User: The target is an IS200/IS605 family transposase from the Bacteroidota/Chlorobiota group: MPYTRLVLHAVWSVKERKPLMSKFNKDALCCHIREYATGKNIHLLNINGWLDHLHALISLSTDQNVATVMNLIKGESSYWANRNLFWAEHFGWQDDYFAVSVSRSHEERVYRYIENQEKHHRRKTYLDEYYEFIDRFKFENNLSKS

The starting antibody Fv, numbered sequentially along each chain: VH: QVQLQESGPGLVKPSETLSLTCTVSGFPVSDAAKHWVRQAPGKGLEWLGVILRGGNTFYNTPFTSRLTISVDTSKNQFSLKLSSVTAADTAVYYCARGYDNYKDHWGQGTLVTVSS VL: EIVLTQSPDFQSVTPKEKVTITCRASQSVGNFLHWYQQKPDQSPKLLIKHATTLVSGIPSRFSGSGSGTDFTLTINSLEAEDAATYYCQQAWDSPVTFGQGTKLEIK

A model of the two together, with the target as the first chain:
């Protein structure tokens, strides 16, 4: 078994950023995602969200990739949500998502950030949070070959 | 036409288990959130809990140790068991179908009296 | 848990008058607030879903307004058959909670 530690922080939103998730529906959906991840050997360290988006902290195994894991989680959660929960209008995820690697020294801080989504969003919208992430991480691109 | 109908004993002795069944017609029992709500005589409505399509349950805090909600899809029914009852559990019990946790169809209600 | 406080607890009203019932939540519930009518010896009946949406088959004299913490159920021209107890219910968080009820009687 190889010794790897590949942790990512993923964020994705409801289609058109509609604030469809009551706390009840969000909690039920996160509970299902935890159960689903366990059954697929996806190591989900934490998941939470607020109104229009979810955050997940995921540890990737050596035979997993971001695209496959995100497609599984988003696809199953959308399917389950529409069959098991009821929404003011049709529930669906926006196609895109945000994902960044998390160093071991930052894992606890990101874990707590995900845990406290309600408190965090008392004064900030998802768009505020999104722009903060874009600003923080947009300079992590690999060097061009010029 | 959607219908829900409660059934079970109207009299239960203290310390025993209250057991009720909701029989559903007009939709598959698996296709909705399934709630139990009660109303003590002369009092307001009290939510007991819900069972979702996937079997996940959410119970009101005072009932977490005593309440079980279950589903029988072959009979198109869902059920309530409330253990260790006291006189405080005397109420009309309603089953209800939920959408986005509003309850658009209710059973007629059944009075359960807890008495020696 | 989220406490819903209705006002008034009781109101005696004259037919054709406008009636207003309020529901205040102890914390924001967005628009996840629903209204029910319960006539004597009957089960509750859904009137308004998501604070403002009138349920199919409910008379247009019923309307709902508000969001967040403050909600209002309005009956614009009261009919004798509207004598009932009215409950608000939040669907924002578990446990699901109801207001204490507002009883309307006809003078």
């Amino acid at each position: 078994m190889p010794y790897t530690r590949l942790v990512l922080h993923a964020v994705w939103s409801v289609k058109e950023r509609k604030p469809l998730m009551s706390k009840f529906n969000k909690d039920a959906l996160c509970c299902h995602i935890r159960e689903y991840a366990t059954g697929k050997n996806i190591h989900l360290l934490n998941i939470n969200g607020w109104l229009d988006h979810l955050h997940a902290l995921i540890s990737l195994s050596t035979d997993q990739n971001v695209a496959t894991v995100m497609n599984l989680i988003k696809g199953e959660s959308s399917y389950w949500a529409n069959r098991n929960l009821f929404w003011a209008e049709h529930f669906g995820w926006q196609d895109d998502y945000f994902a960044v690697s998390v160093s071991r020294s930052h894992e606890e801080r990101v874990y707590r950030y995900i845990e406290n989504q309600e408190k965090h969003h008392r004064r900030k919208t998802y768009l505020d949070e999104y722009y903060e992430f874009i600003d923080r991480f947009k300079f992590e691109n690999n060097l061009s070959k010029s | 036409q959607v219908q829900l109908q409660e059934s079970g004993p109207g009299l239960v002795k203290p310390s025993e288990t209250l057991s009720l069944t909701c029989t559903v017609s007009g939709f598959p029992v698996s296709d909705a959130a399934k709630h139990w709500v009660r109303q003590a005589p002369g009092k307001g409505l009290e939510w007991l809990g819900v069972i979702l399509r996937g079997g996940n349950t959410f119970y009101n805090t005072p009932f977490t140790s005593r309440l079980t909600i279950s589903v029988d899809t072959s009979k198109n029914q869902f059920s309530l068991k409330l253990s260790s009852v006291t006189a405080a559990d005397t109420a009309v019990y309603y089953c209800a179908r939920g959408y986005d946790n509003y309850k658009d169809h209710w059973g007629q209600g059944t009075l359960v009296t807890v008495s020696s | 848990e989220i406490v819903l406080t209705q006002s008034p607890d009781f109101q005696s009203v004259t037919p054709k008058e406008k009636v207003t019932i309020t529901c205040r939540a102890s914390q924001s519930v967005g628009n996840f607030l629903h209204w029910y009518q319960q006539k004597p010896d009957q089960s509750p009946k859904l009137l308004i879903k998501h604070a403002t949406t009138l349920v199919s088959g409910i008379p247009s004299r019923f309307s709902g307004s508000g969001s967040g913490t403050d909600f209002t159920l309005t009956i614009n021209s009261l009919e004798a058959e509207d004598a009932a107890t009215y409950y608000c219910q939040q669907a924002w968080d578990s446990p699901v909670t109801f207001g204490q009820g507002t009883k309307l009687e006809i003078k």

All structures and outcomes here are computed predictions, untested by experiment.

Is VL F32P bad news for binding?

Model: Yes, it is predicted to be very bad news. In CDR-L1, F32 rests against target S22, while the proline variant has no reliable placement on the target. Proline removes the aromatic ring and may also distort the loop.

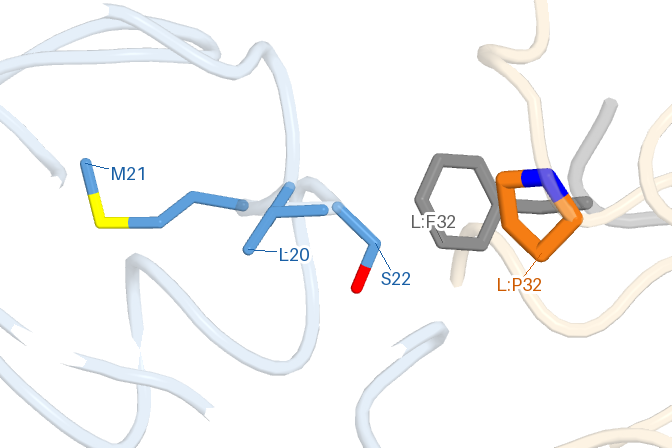
VL F32P, with the old side chain gray, the new one orange, and target L20, M21 and S22 blue. The close-ups each come from a single predicted structure, whose polar contacts are dashed; a bond that most other predictions lack is treated as absent in the text.

User: Does VL F32I give the target a stronger partner than the baseline?

Model: No, a much weaker one is predicted. No dependable binding arrangement emerges, which suggests that hydrophobicity alone cannot replace the flat ring against target S22.

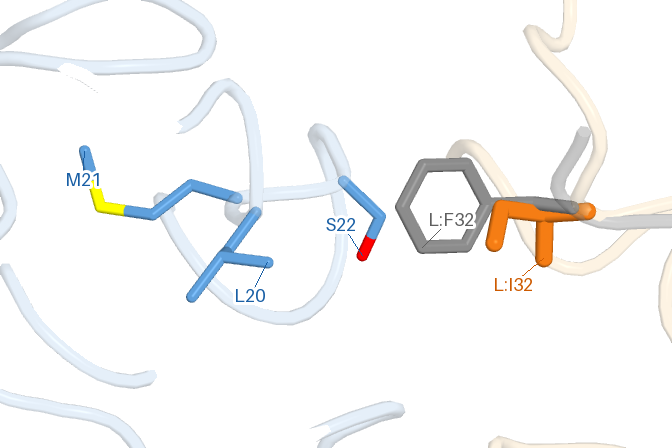
VL F32I beside target L20, M21 and S22.

User: Is VH D100S an improvement?

Model: No, it's a predicted step backward. D100 in CDR-H3 only grazes target N25, F86, W87 and A88, yet serine leaves the complex uncertain. Such faint contacts don't explain the loss.

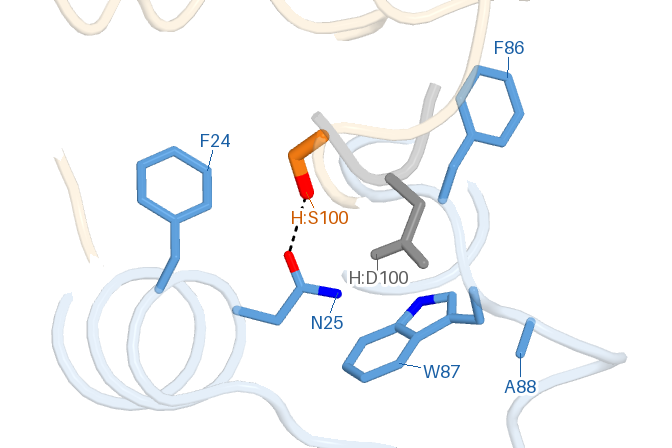
VH D100S with target F24, N25, F86, W87 and A88.

User: Does VH D31F weaken or strengthen binding?

Model: Neither; predicted binding is steady. Both side chains at this CDR-H1 position merely brush target F86, so the ring probably lies too far out to help. The baseline keeps D31.

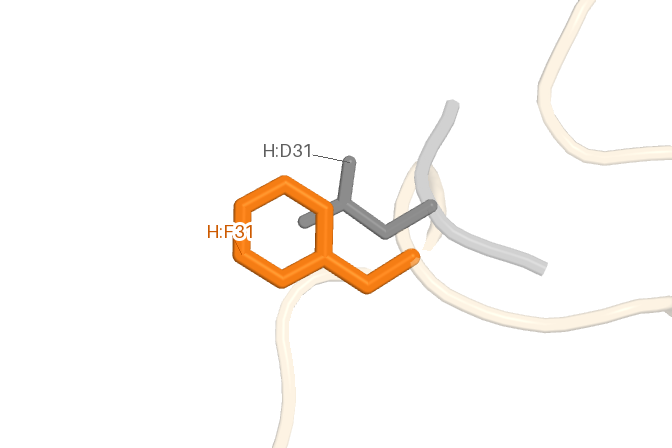
VH D31F, with no target residue close enough to draw.

User: Is VL F32R likely to strengthen binding?

Model: No, it is expected to weaken it sharply. With arginine replacing the ring against target S22, the antibody cannot be placed reliably. A flexible, charged chain seems a poor substitute for that rigid surface.

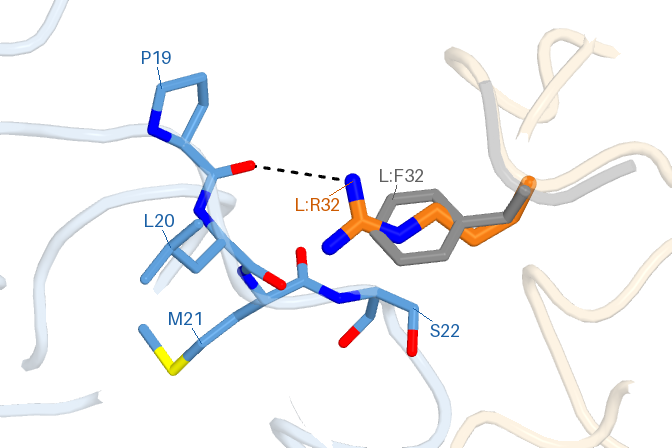
VL F32R near target P19, L20, M21 and S22.

User: Does the variant with VH A32V and VL W92D lose affinity?

Model: Yes, predicted affinity falls. VH A32 in CDR-H1 hardly reaches target F86, whereas VL W92 in CDR-L3 lies against target S22, K23, W50 and L51 and forms backbone hydrogen bonds with target K23 and F24. The variant's contacts are uncertain. Losing tryptophan's broad surface is the likelier cause, but this round doesn't separate the changes.

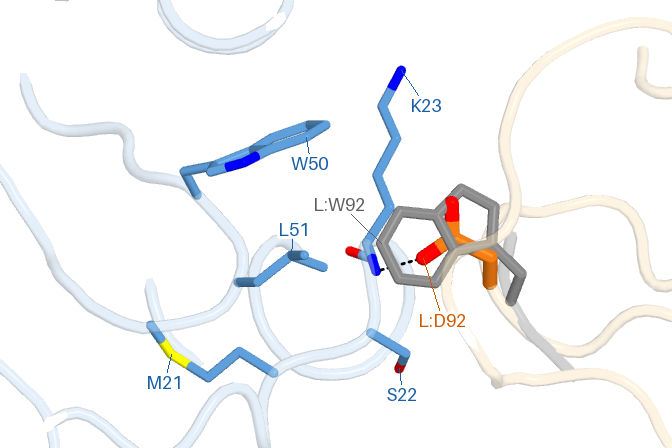
VL W92D among target M21, S22, K23, W50 and L51.

User: Is VH V50L with VH N101D bad news for binding?

Model: Yes, the prediction is unfavorable. N101 in CDR-H3 sits against target F24, which V50 in CDR-H2 skims, and the variant has no trustworthy fit. A charge beside that ring or crowding by leucine could be responsible.

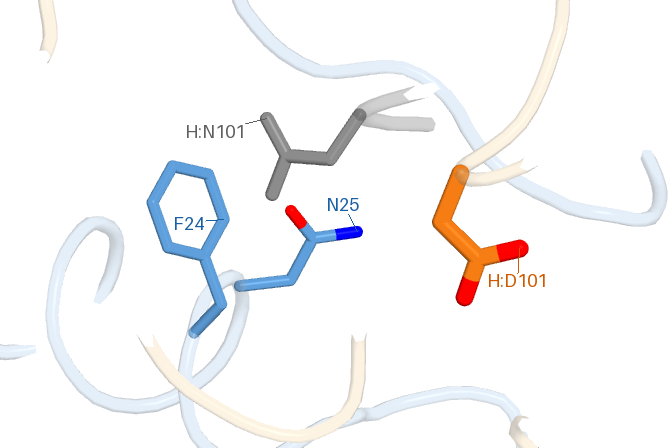
VH N101D beside target F24 and N25.

User: Does VH F58Y give the target a stronger partner?

Model: Yes, a stronger one is predicted, and it becomes the baseline. Either ring at this CDR-H2 position leans on target F24. Tyrosine adds a hydroxyl while preserving that aromatic packing, though no new contact accounts for the gain.

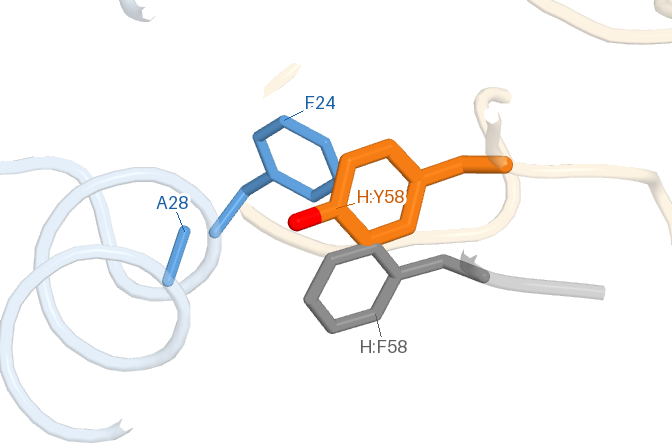
VH F58Y with target F24 and A28.

User: Is VH R53K an improvement over that baseline?

Model: No, it's predicted to be on par, so R53 stays. This CDR-H2 arginine hydrogen-bonds to the target backbone at N82 and R83 and lies against target R83 and F86. Lysine keeps the N82 bond and the packing and adds contact with target N84, but the R83 bond goes, as does the backbone hydrogen bond from VH G54 to target N84. Another long, positive side chain apparently serves about as well.

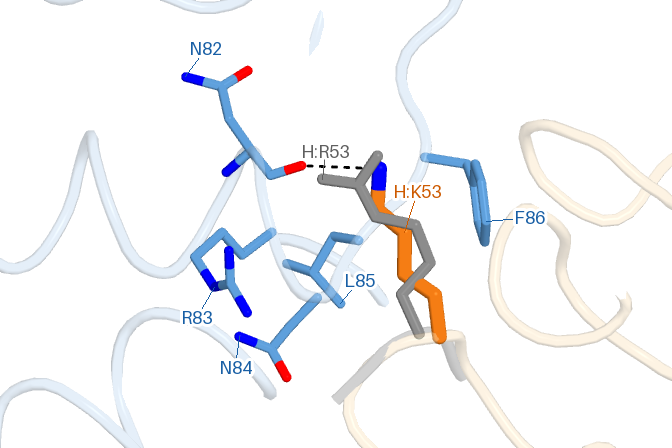
VH R53K alongside target N82, R83, N84, L85 and F86.

User: Does VL G30E weaken or strengthen binding?

Model: It strengthens predicted binding and joins the baseline. Glycine at this CDR-L1 position makes no lasting contact, whereas glutamate reaches target L51. The benefit may come from its carbon chain meeting the leucine, since no salt bridge appears.

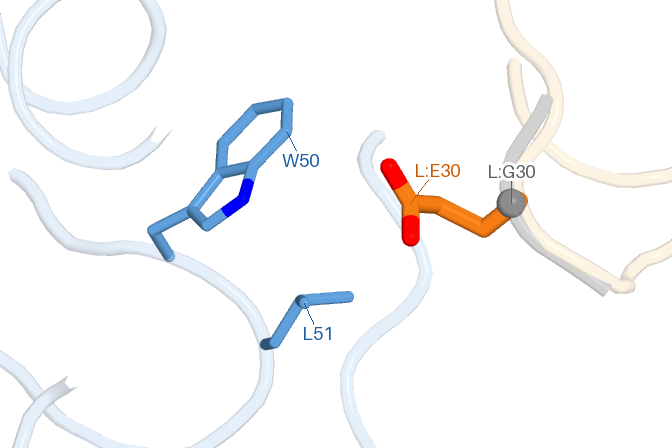
VL G30E next to target W50 and L51.

User: Is VH R53F with VL D93Y likely to strengthen binding?

Model: No, much weaker binding is expected, with no credible bound arrangement. Phenylalanine cannot make VH R53's hydrogen bonds to the backbone of target N82 and R83, and tyrosine cannot form the salt bridge from D93 in CDR-L3 to target K23. Either loss, or the added rings, could matter.

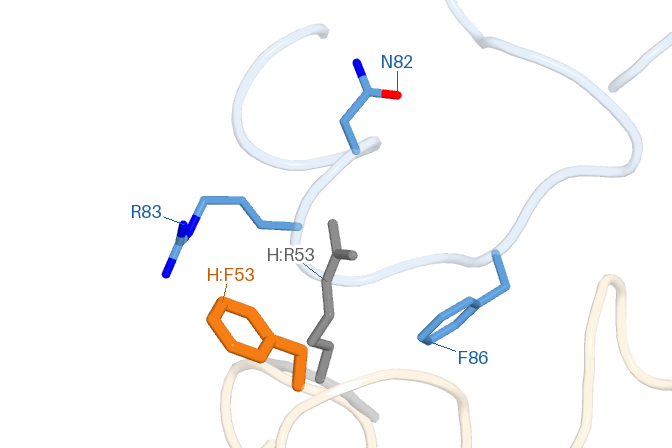
VH R53F, overlaid on the earlier design's pose, with target N82, R83 and F86.

User: Does combining VL E30H and VL F32L cost affinity?

Model: Yes, computed affinity drops steeply. The baseline residues touch target L51 and S22 respectively, while the variant's placement is unresolved. This fits the other losses on replacing VL F32, although histidine may contribute.

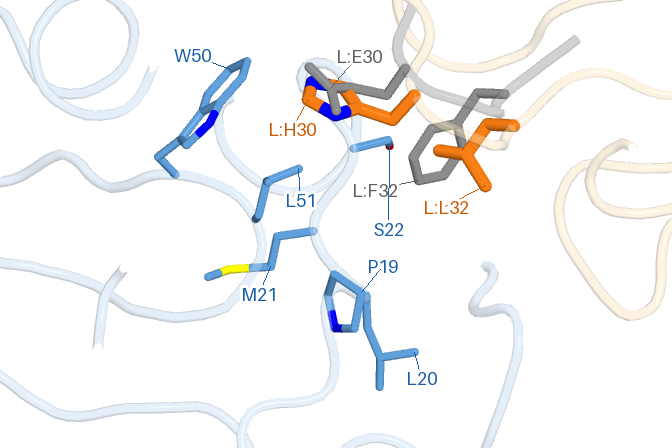
VL E30H and F32L near target M21, S22, W50 and L51.

User: Is VH A33Q with VH N56I bad news for binding?

Model: No, it's predicted to be very good news, and both enter the baseline. In CDR-H1, glutamine retains alanine's contact with target F86. In CDR-H2, isoleucine settles against target W80, which asparagine scarcely reaches. VH L52 also gains packing against target F24, and VH D100 against target F86. Better coverage of these aromatic residues plausibly explains the gain, but neither change can be credited alone.

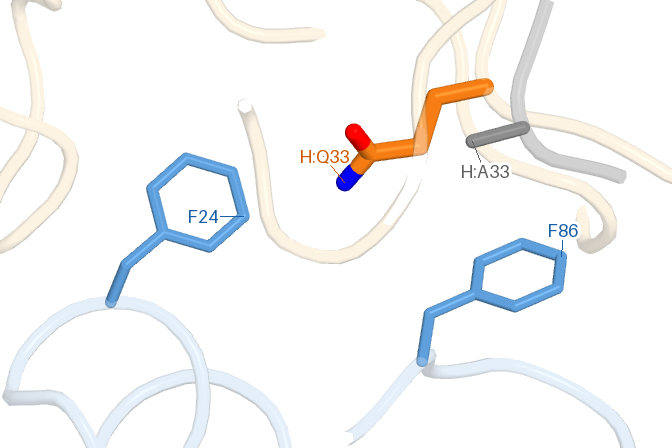
VH A33Q with target F24 and F86.

User: Does VL D93E give the target a stronger partner?

Model: No, an equivalent one is predicted, so D93 remains. Glutamate still touches target K23 but loses both the salt bridge to it and the close approach to negatively charged target D27. The lost attraction and relieved repulsion may cancel.

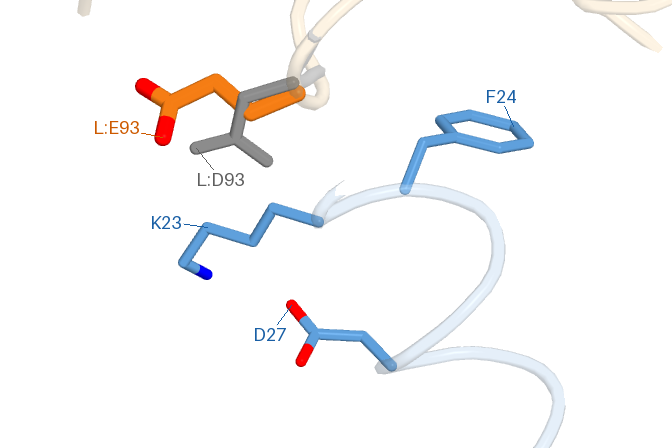
VL D93E beside target K23, F24 and D27.

User: Is VH Q33Y with VH I56T an improvement?

Model: No, it's a large predicted step backward. Tyrosine keeps the contact with target F86, adds target L85, and hydrogen-bonds to target N25 and the F86 backbone. However, threonine only grazes target W80, and VH D100 loses its hydrogen bond to target N25 and its packing against F86. Tyrosine may displace D100 while the smaller, more polar threonine leaves W80 exposed, so new contacts need not mean a net gain.

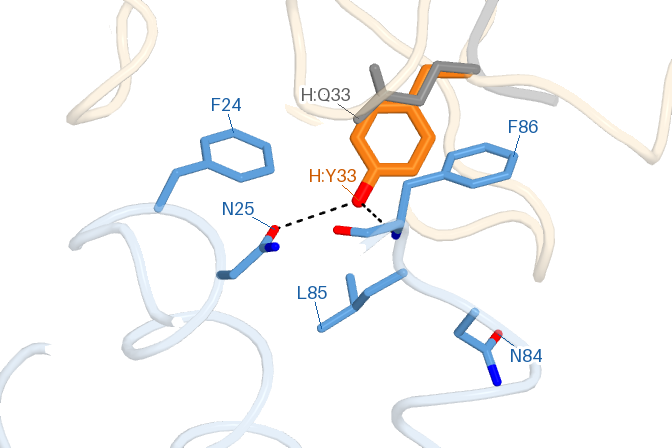
VH Q33Y among target F24, N25, N84, L85 and F86.

User: Does VH R53H with VH D100G weaken or strengthen binding?

Model: It greatly weakens modelled binding. Histidine hydrogen-bonds to target R83 and still touches R83 and N84, but lacks arginine's bond to target N82 and contact with F86. Glycine gives up aspartate's bond to target N25 and only skims target F86 and W87, while VH L52 loses its packing against target F24. Both replacements may be too short, though their shares are unclear.

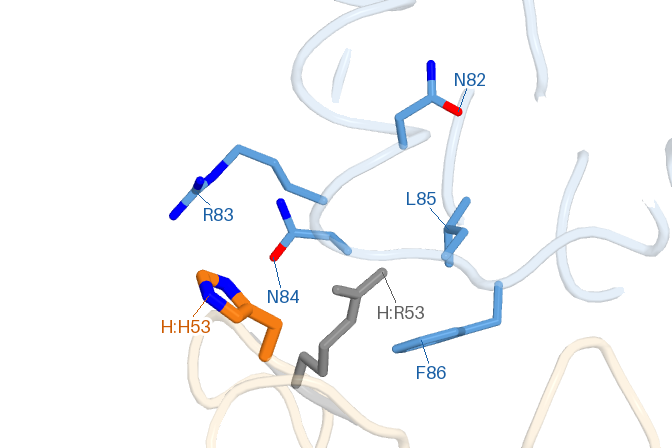
VH R53H alongside target N82, R83, N84, L85 and F86.

User: Which design ranks best overall?

Model: The one carrying VH A33Q, N56I and F58Y with VL G30E, predicted to bind far better than the start: VH: QVQLQESGPGLVKPSETLSLTCTVSGFPVSDAQKHWVRQAPGKGLEWLGVILRGGITYYNTPFTSRLTISVDTSKNQFSLKLSSVTAADTAVYYCARGYDNYKDHWGQGTLVTVSS VL: EIVLTQSPDFQSVTPKEKVTITCRASQSVENFLHWYQQKPDQSPKLLIKHATTLVSGIPSRFSGSGSGTDFTLTINSLEAEDAATYYCQQAWDSPVTFGQGTKLEIK

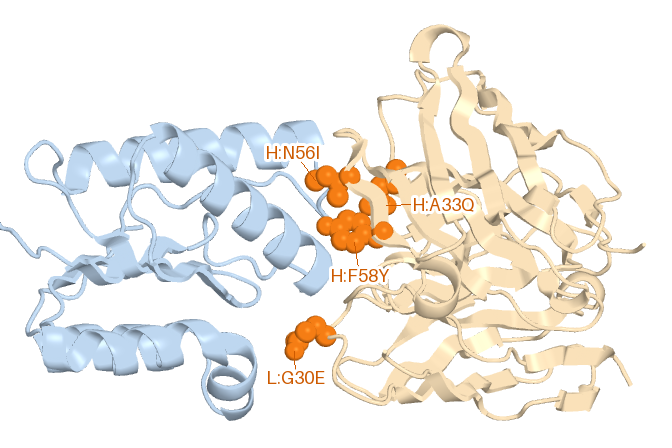
The final complex, with the target pale blue, the binder pale orange and side chains that differ from the start as orange spheres.

User: What does this target want from a binder?

Model: The predictions favor covering its aromatic residues. Target F24 is met by VH L52, Y58 and N101 and VL S94; target F86 by VH Q33, R53, Y99 and D100; and target W80 by VH I56. Tyrosine is preferred over phenylalanine at VH 58, while glutamine at VH 33 and hydrophobic isoleucine at VH 56 are supported as a pair.

In VL, they favor the F32 ring against target M21 and S22, glutamate at 30 reaching target L51, and probably the broad W92 spanning target S22, K23, W50 and L51. The favored polar contacts come from a long, positive side chain at VH 53 for the target backbone around N82, and aspartate at VH 100 for target N25. Either acidic residue serves at VL 93 beside target K23.

The clearest thing to avoid is replacing VL F32 with proline, an aliphatic residue or arginine, followed by shrinking VH D100. Rings at VH 33, VH 53 or VL 93, threonine at VH 56, and aspartate at VL 92 or VH 101 also warrant caution, though each is disfavored only in combination with another change.